The target is a DNA-binding response regulator of the OmpR family from Bacilli, possibly just one domain of it: MFGKDKDVQVEGQDIKLTLKQYELLEYLIQNSGKILMREQIFDRVWGFDSDTTVAIVEVYVHHLRKKLEPFGYQKDIQTVRGIGYILKEK

The starting nanobody, numbered sequentially along its chain, is: QVQLQESGGGLVQAGGSLRLSCAASGRTSSIYNTGWFRQAPGKEREFVATIRRSWGLSYYTDSVKGRFTISRDNAKNTVYLQMNSLKPDDTAVYYCAATLRKILFLVSEEDVDYWGQGTQVTVSS

A model of the two together, with the target as the first chain:
């Protein structure tokens, strides 16, 4: 599991997610419908003792959105300005 | 309460194809993931493929990737497993599984909330 890309399919098409992208998507999905603060996401996916900062969350949300963009699903990951993100499943 | 009914199993020669169906009834709007597990003779039941209700987000075990396709018909509350290029090693009872839990993919038996009764797939050489 650690250090390996995850091959998932969106509408039958392969997309590769790095482990961190997969973990971010998993956390957003598990909390769909709830606003998650940037610090909550950072703590869950990267952890307290990582060598990076909370700013990485924005980078990885951008990465996920780009991979979902061909399908139009990037719109389901919504920014809550000044707070964090919410994933809304239909 | 959710009930799952599999169909489409049978005997097929190696290299052939089958399509399994899993029809869901009851409170189907509560299902987040539907998938397939299989149990070959003398082996433990293993994950095959799963599909989420949203985005058609799906995931496969390595041994079936490129040969099996999971899909969903929301109007019929039915999930399909199209199995192409079948091998004798694919011989198993195939079980439909569903979960009400908000998990990304249904890949472990411990997260299954409802099982079907199973359908036999036999692939002869």
């Amino acid at each position: 599991m650690f250090g390996k890309d995850k091959d998932v399919q969106v509408e039958g098409q392969d997309i590769k997610l790095t482990l961190k992208q997969y973990e971010l998507l998993e956390y957003l999905i598990q909390n769909s419908g709830k606003i998650l603060m940037r610090e909550q996401i950072f703590d869950r996916v990267w952890g307290f003792d990582s060598d990076t900062t909370v700013a990485i969350v924005e980078v990885y949300v951008h990465h996920l959105r780009k991979k979902l963009e061909p399908f139009g699903y990037q719109k389901d990951i919504q920014t809550v300005r000044g707070i964090g993100y919410i994933l809304k499943e239909k | 309460q959710v009930q799952l009914q599999e169909s489409g199993g049978g005997l097929v020669q190696a290299g052939g194809s089958l399509r399994l169906s899993c029809a869901a009834s009851g409170r189907t709007s509560s299902i987040y993931n539907t998938g397939w597990f299989r149990q070959a003779p003398g082996k433990e039941r293993e994950f095959v493929a799963t599909i989420r209700r949203s985005w058609g987000l799906s995931y496969y075990t390595d041994s079936v990737k490129g040969r099996f396709t999971i899909s969903r018909d929301n109007a019929k509350n039915t999930v399909y497993l199209q199995m192409n290029s079948l091998k004798p090693d694919d011989t198993a009872v195939y079980y439909c599984a569903a979960t009400l839990r908000k998990i990304l993919f249904l890949v472990s038996e411990e997260d299954v909330d409802y099982w079907g009764q199973g359908t036999q797939v036999t692939v002869s050489s």

Structures and effects on binding are all computed here, not measured.

The first mutant swaps leucine 57 to phenylalanine in CDR2, and leucine 104 to valine and phenylalanine 105 to leucine in CDR3. On the target, these originally contact Val8; Tyr22, Leu25 and Glu26; and Val8 and Tyr22, respectively. As a result of the swaps, predicted affinity is lost. Phe57 adds target Leu25, but Val104 finds no stable contact and Leu105 shifts to target Glu26 and Ile29. Uncovering target Tyr22 may be the cost. The starting design remains the parent.

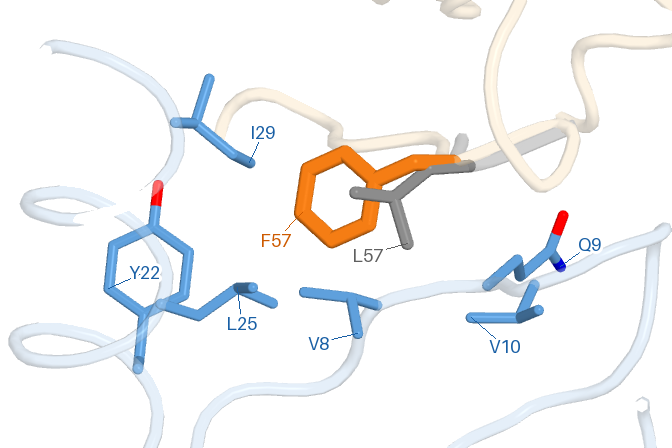
Leucine 57 to phenylalanine near target Val8, Val10 and Leu25, with the old side chain gray, the new one orange and target residues blue. The close-ups each come from a single predicted structure, whose polar contacts are dashed; only those that persist from model to model count as bonds in the text.

Next, leucine 57 to isoleucine alone alters the side chain resting on target Val8. The computed change in binding is a decrease. Ile57 adds target Val10, but the binder's Trp55 loses its backbone hydrogen bond to target Glu11, so extra packing here may disturb the neighboring main chain.

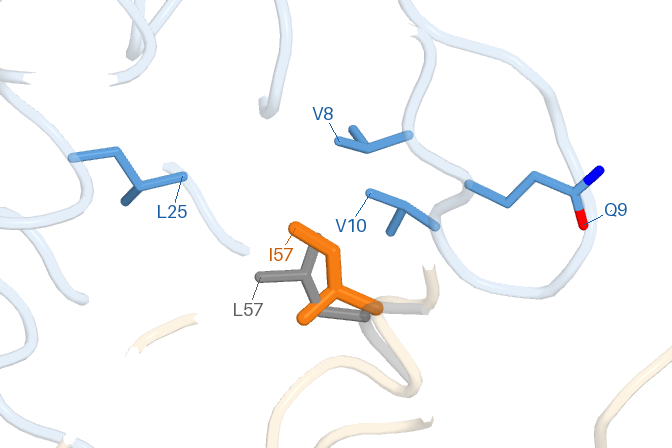
Leucine 57 to isoleucine, with target Val8, Val10 and Leu25.

The binder's Ser58 pairs backbone to backbone with Gln9, on a target strand. If we swap serine 58 to lysine, the model shows looser binding. Lys58 keeps that bond and leans on Gln9, but binder residues 55 and 56 lose their backbone bonds to target Glu11, probably a poor exchange.

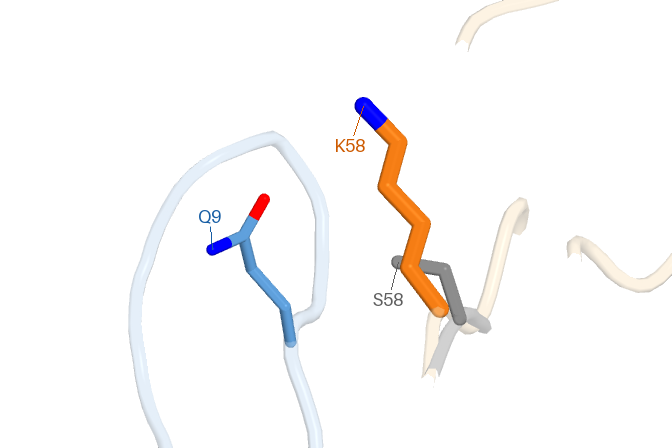
Serine 58 to lysine, beside target Gln9.

Now take tyrosine 32 to aspartate in CDR1, with lysine 102 to arginine and phenylalanine 105 to glutamine in CDR3. On the target, Tyr32 grazes Glu89, Lys102 touches Gln30 and bonds to the Ser32 backbone, and Phe105 covers Val8 and Tyr22. With these swaps, predicted affinity is gained. Asp32 makes no lasting contact, Arg102 lies on target Ile29 despite the nearby positive charge of target Lys34, and Gln105 both packs and hydrogen-bonds with target Tyr22. That bond may help, though no swap can be credited alone. This becomes the parent.

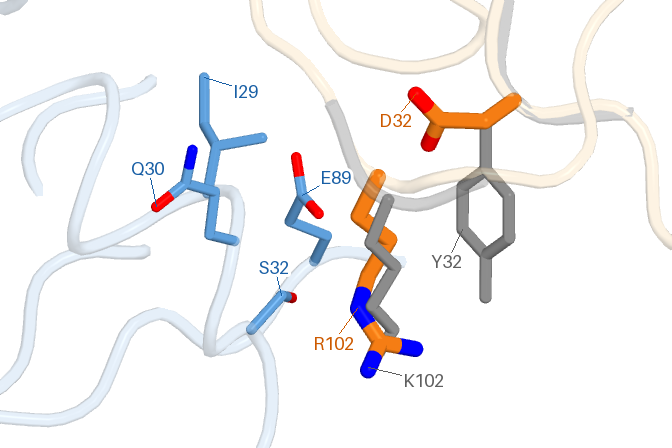
Lysine 102 to arginine and tyrosine 32 to aspartate, with target Ile29, Gln30, Ser32 and Glu89.

Another mutant combines arginine 52 to phenylalanine, glycine 56 to leucine and glutamine 105 to glutamate. In the parent, CDR2's Arg52 lies on target Ile29 and salt-bridges target Glu89, Gly56 skims target residues 9 to 11, and Gln105 holds target Tyr22. The predicted change is a large decrease in binding. Leu56 gains nothing, while Glu105 trades its hydrogen bond for a salt bridge with target Lys6. Phe52 still covers Ile29 but cannot pair with Glu89, a likely contributor.

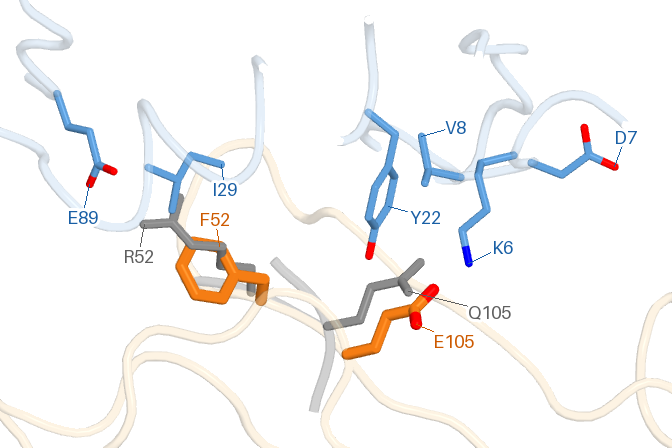
Glutamine 105 to glutamate and arginine 52 to phenylalanine, with target Lys6, Tyr22, Ile29 and Glu89.

CDR2's Trp55 sits among the target's Leu25, Leu68, Tyr73, Asp76 and Leu87, hydrogen-bonding to Asp76 and the Glu11 backbone. If we introduce tryptophan 55 to isoleucine, we see much looser predicted binding. No reliable binding mode emerges. Hydrophobicity alone seems insufficient, since isoleucine has neither the indole's breadth nor its NH donor.

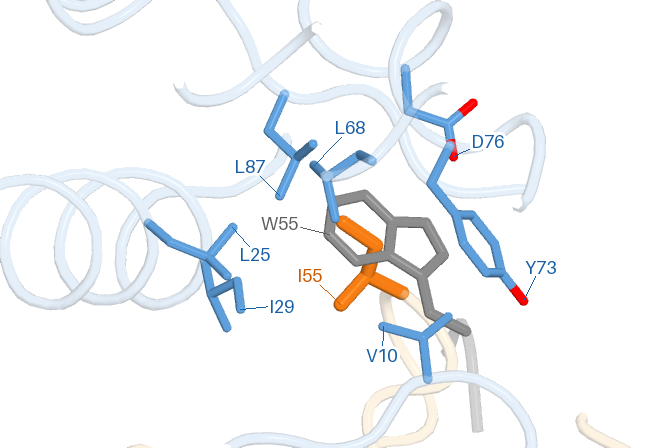
Tryptophan 55 to isoleucine, with target Leu25, Leu68, Tyr73, Asp76 and Leu87.

Leucine 104 to arginine replaces a side chain lying along a target helix, against Tyr22, Leu25, Glu26 and Ile29. As a result, much of the predicted affinity is lost. Arg104 gives up Leu25 and Ile29 and approaches the like-charged target Arg44, while the binder's Arg52 switches from target Glu89 to Glu26. The patch apparently prefers a nonpolar partner.

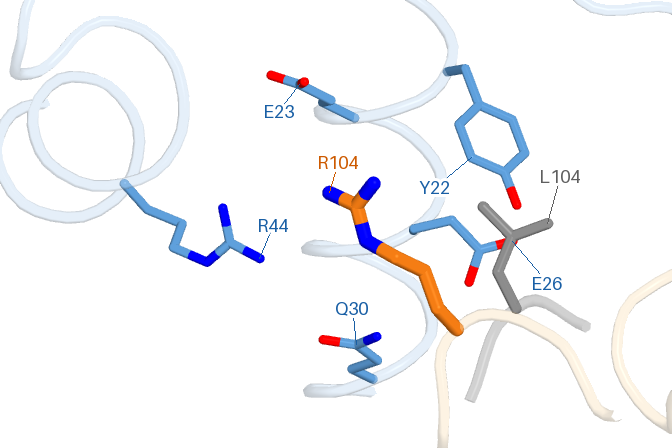
Leucine 104 to arginine, the old binder laid onto the new pose, with target Tyr22, Glu26 and Arg44.

Tryptophan 55 to glycine removes the ring held between target Leu25, Leu68, Tyr73 and Leu87. The computed effect is a steep decrease in binding. The nanobody can no longer be placed with confidence, as one would expect on losing an anchor.

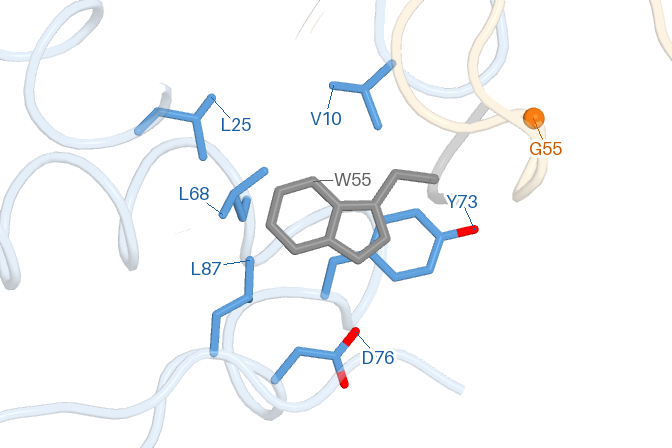
Tryptophan 55 to glycine, laid onto the earlier design's pose, with target Leu25, Tyr73, Asp76 and Leu87.

Serine 58 to glycine changes the residue whose backbone pairs with target Gln9. Introduce it, and we see tighter predicted binding. The pairing survives, Trp55 now reaches target Ile77, Leu104 reaches target Val8, and framework Arg72 salt-bridges target Glu11, although Leu57 eases off Val8. Perhaps glycine's flexibility lets the binder settle better against the strand. This mutant is the new parent.

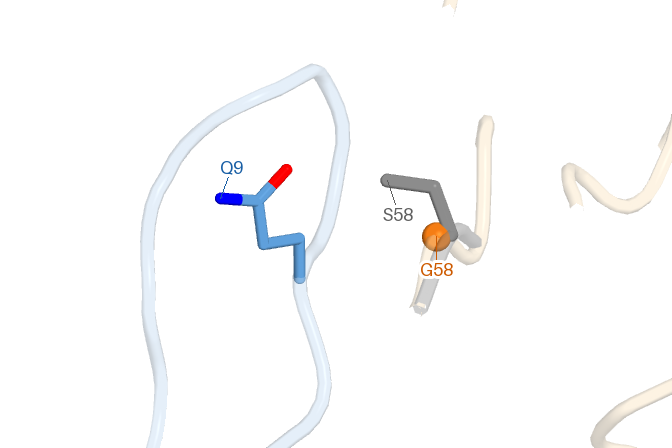
Serine 58 to glycine, beside target Gln9.

On that background come glycine 58 to histidine, tyrosine 59 to asparagine and leucine 104 to serine. The old residues engage, in order, target Gln9, target Asp7, and target Val8 plus the helix. Predicted affinity is lost by a wide margin. His58 hydrogen-bonds to target Gln9, Asn59 to the Asp7 backbone, and Ser104 to target Tyr22 and Glu26. These polar contacts probably cannot repay the lost leucine packing and the broken backbone bonds to target Glu11.

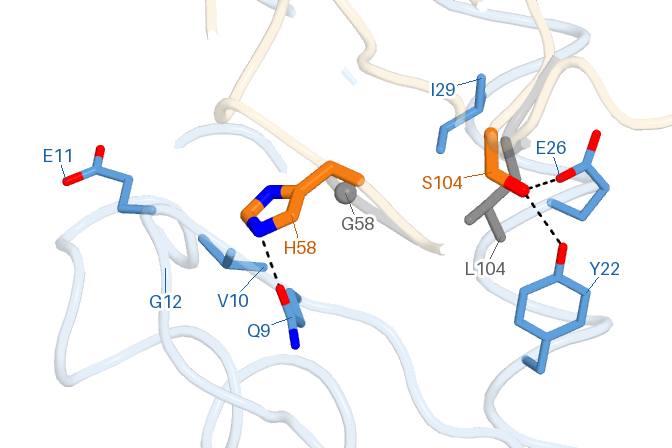
Leucine 104 to serine and glycine 58 to histidine, with target Gln9, Glu11, Tyr22 and Glu26.

Leucine 57 to tryptophan enlarges a residue that now only brushes target Val8, Gln9, Val10 and Ile29. The predicted change is a large decrease in binding. Trp57 packs against target Val8, Val10, Leu17 and Leu25, but Trp55 loses target Ile77, and the binder's Tyr59 and Lys65 release target Asp7. Again, packing gained here seems to cost contacts elsewhere.

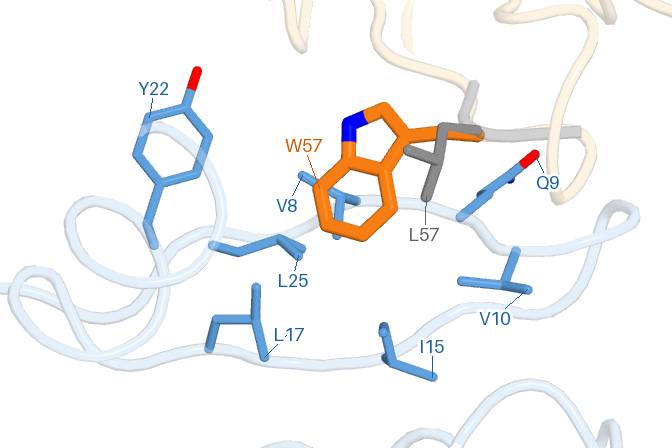
Leucine 57 to tryptophan, with target Val8, Val10, Leu17 and Leu25.

Consider glycine 56 to phenylalanine, glycine 58 to serine and arginine 102 to glutamate. The glycines bond to the backbone of target Glu11 and Gln9, and Arg102 rests on target Ile29 and Gln30. With these in place, we see far looser modelled binding. The backbone bonds persist and Phe56 leans on Glu11, but the contacts that arrived with Gly58 vanish. Glu102 also sits near target Glu89, where repulsion is likely.

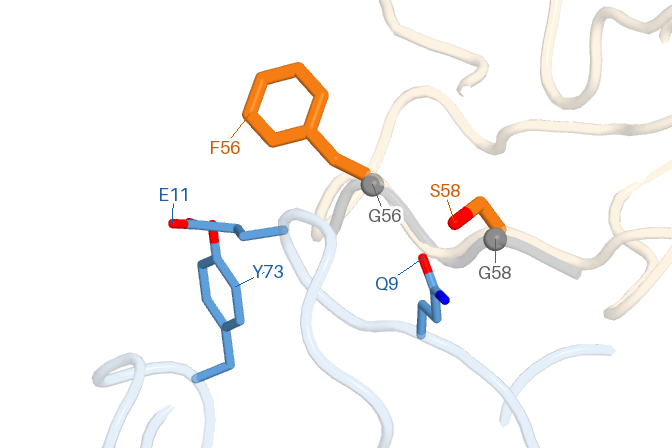
Glycine 56 to phenylalanine and glycine 58 to serine, with target Gln9, Glu11 and Tyr73.

Tryptophan 55 to glycine returns, now in a parent whose indole contacts target Ile77 along with its earlier partners. As a result, predicted affinity falls sharply. Once more there is no dependable pose, suggesting that the improved interface still relies on this ring.

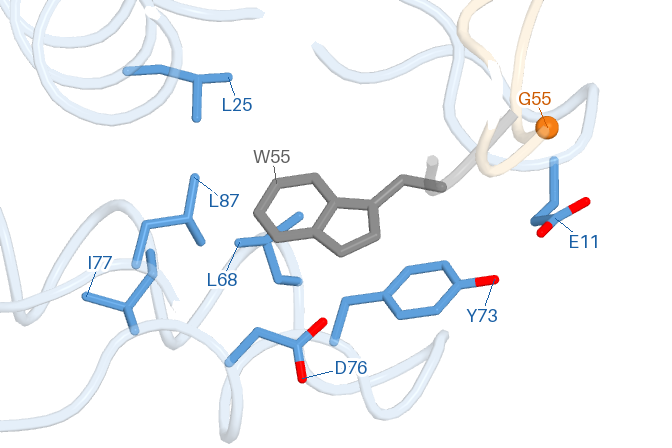
Tryptophan 55 to glycine, laid onto the earlier design's pose, with target Leu25, Tyr73, Asp76 and Ile77.

Glycine 56 to proline, glycine 58 to aspartate and arginine 102 to lysine alter the contacts with target Glu11, Gln9, and Ile29 and Gln30, respectively. The computed change is a large decrease in binding. Pro56 touches target Glu11 and Tyr73, while Asp58 and Lys102 bond to the backbone of target Gly12 and Ser32. However, Trp55 and Arg72 lose their bonds to Glu11, so replacing the glycines may distort the fit to the strand.

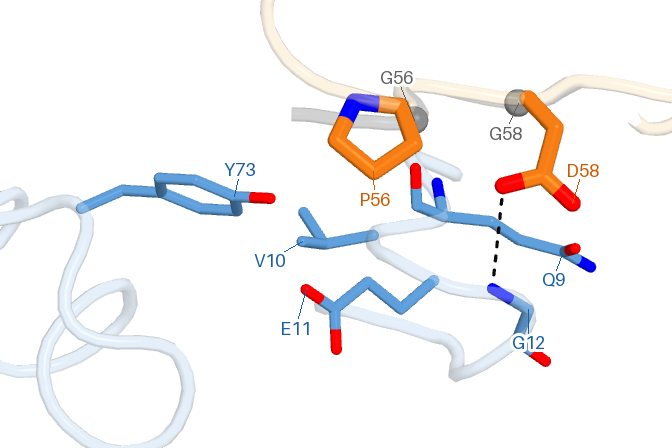
Glycine 56 to proline and glycine 58 to aspartate, with target Gln9, Glu11, Gly12 and Tyr73.

Serine 54 to threonine, glycine 58 to arginine and tyrosine 59 to isoleucine affect a hydrogen bond to target Glu89, the pairing with target Gln9 and packing against target Asp7. If we make these swaps, predicted binding is much looser. Thr54 and Arg58 preserve the old bonds, but Ile59 hardly reaches Asp7. Arg72 leaves target Glu11 and Leu104 leaves target Val8, plausibly because Gly58 is gone.

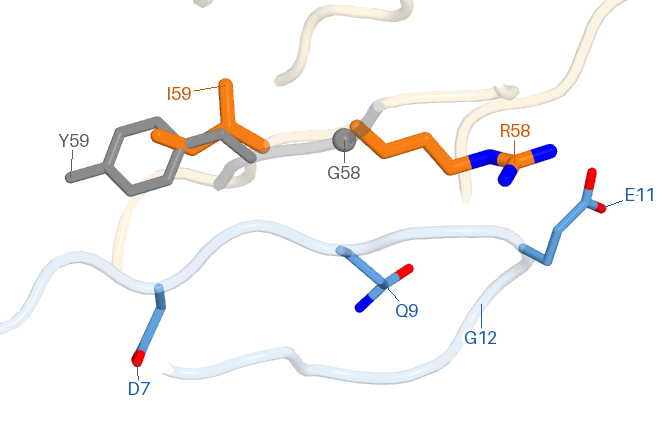
Glycine 58 to arginine and tyrosine 59 to isoleucine, with target Asp7, Gln9 and Glu11.

Arginine 52 to valine shortens the side chain spanning target Ile29 and Glu89. A great deal of predicted affinity is lost, and the pose becomes uncertain. Valine lacks both reach and charge. Together with the phenylalanine mutant, this suggests the salt bridge matters.

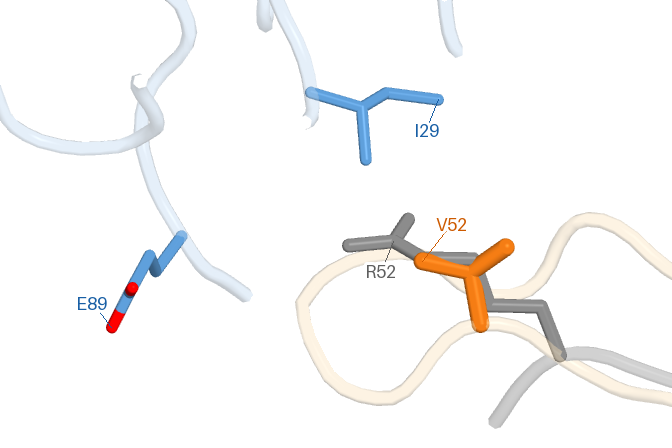
Arginine 52 to valine, with target Ile29 and Glu89.

Then come glycine 56 to aspartate, arginine 102 to serine and leucine 104 to valine. The old residues contact target Glu11, target Ile29 and Gln30, and target Val8 plus the helix. The predicted change in binding is a decrease. Asp56 loses the backbone bond, Ser102 bonds to the Ile29 backbone, and Val104 keeps target Tyr22, Glu26 and Ile29 but misses Val8 and Leu25. Shorter reach at 104 and acid near Glu11 may both contribute.

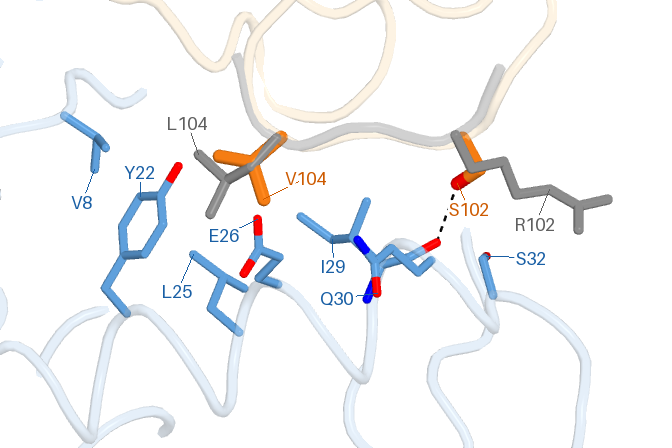
Leucine 104 to valine and arginine 102 to serine, with target Val8, Leu25, Ile29 and Gln30.

The best design is therefore the parent carrying tyrosine 32 to aspartate, serine 58 to glycine, lysine 102 to arginine and glutamine in place of phenylalanine 105. It has a confidently modelled interface and is predicted to bind far better than the start: QVQLQESGGGLVQAGGSLRLSCAASGRTSSIDNTGWFRQAPGKEREFVATIRRSWGLGYYTDSVKGRFTISRDNAKNTVYLQMNSLKPDDTAVYYCAATLRRILQLVSEEDVDYWGQGTQVTVSS

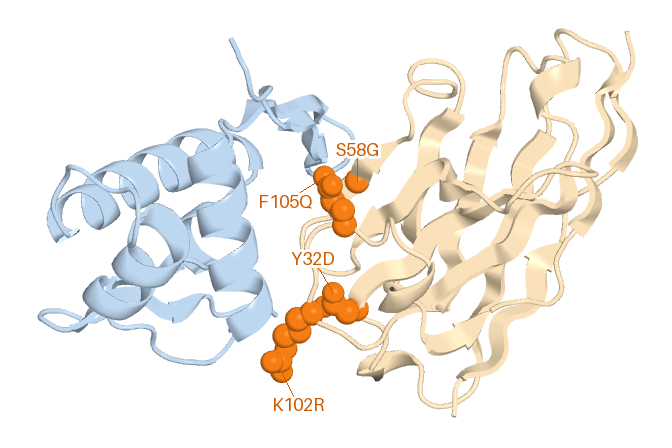
The final complex, with the target pale blue, the binder pale orange and the changed side chains as orange spheres.

For this target, the predictions favor tryptophan at binder position 55, filling the pocket of target Leu25, Leu68, Tyr73, Ile77 and Leu87 and bonding to Asp76. They favor arginine at 52, across target Ile29 and Glu89, and leucine at 104, against target Val8 and the helix from Tyr22 to Ile29. Along the target's strand they favor backbone pairing, with glycine at binder position 58 and probably at 56. Arg102 on target Ile29 and Gln30, and Gln105 on target Tyr22, suit the interface too, though their benefit is seen only jointly with Asp32.

They argue against shrinking binder residue 55, removing the charge at 52, putting polar or shorter side chains at 104, and branching near the backbone or adding bulk at 57. Across these mutants, new contacts do not improve predicted binding when they come at the expense of the backbone bonds to target Glu11.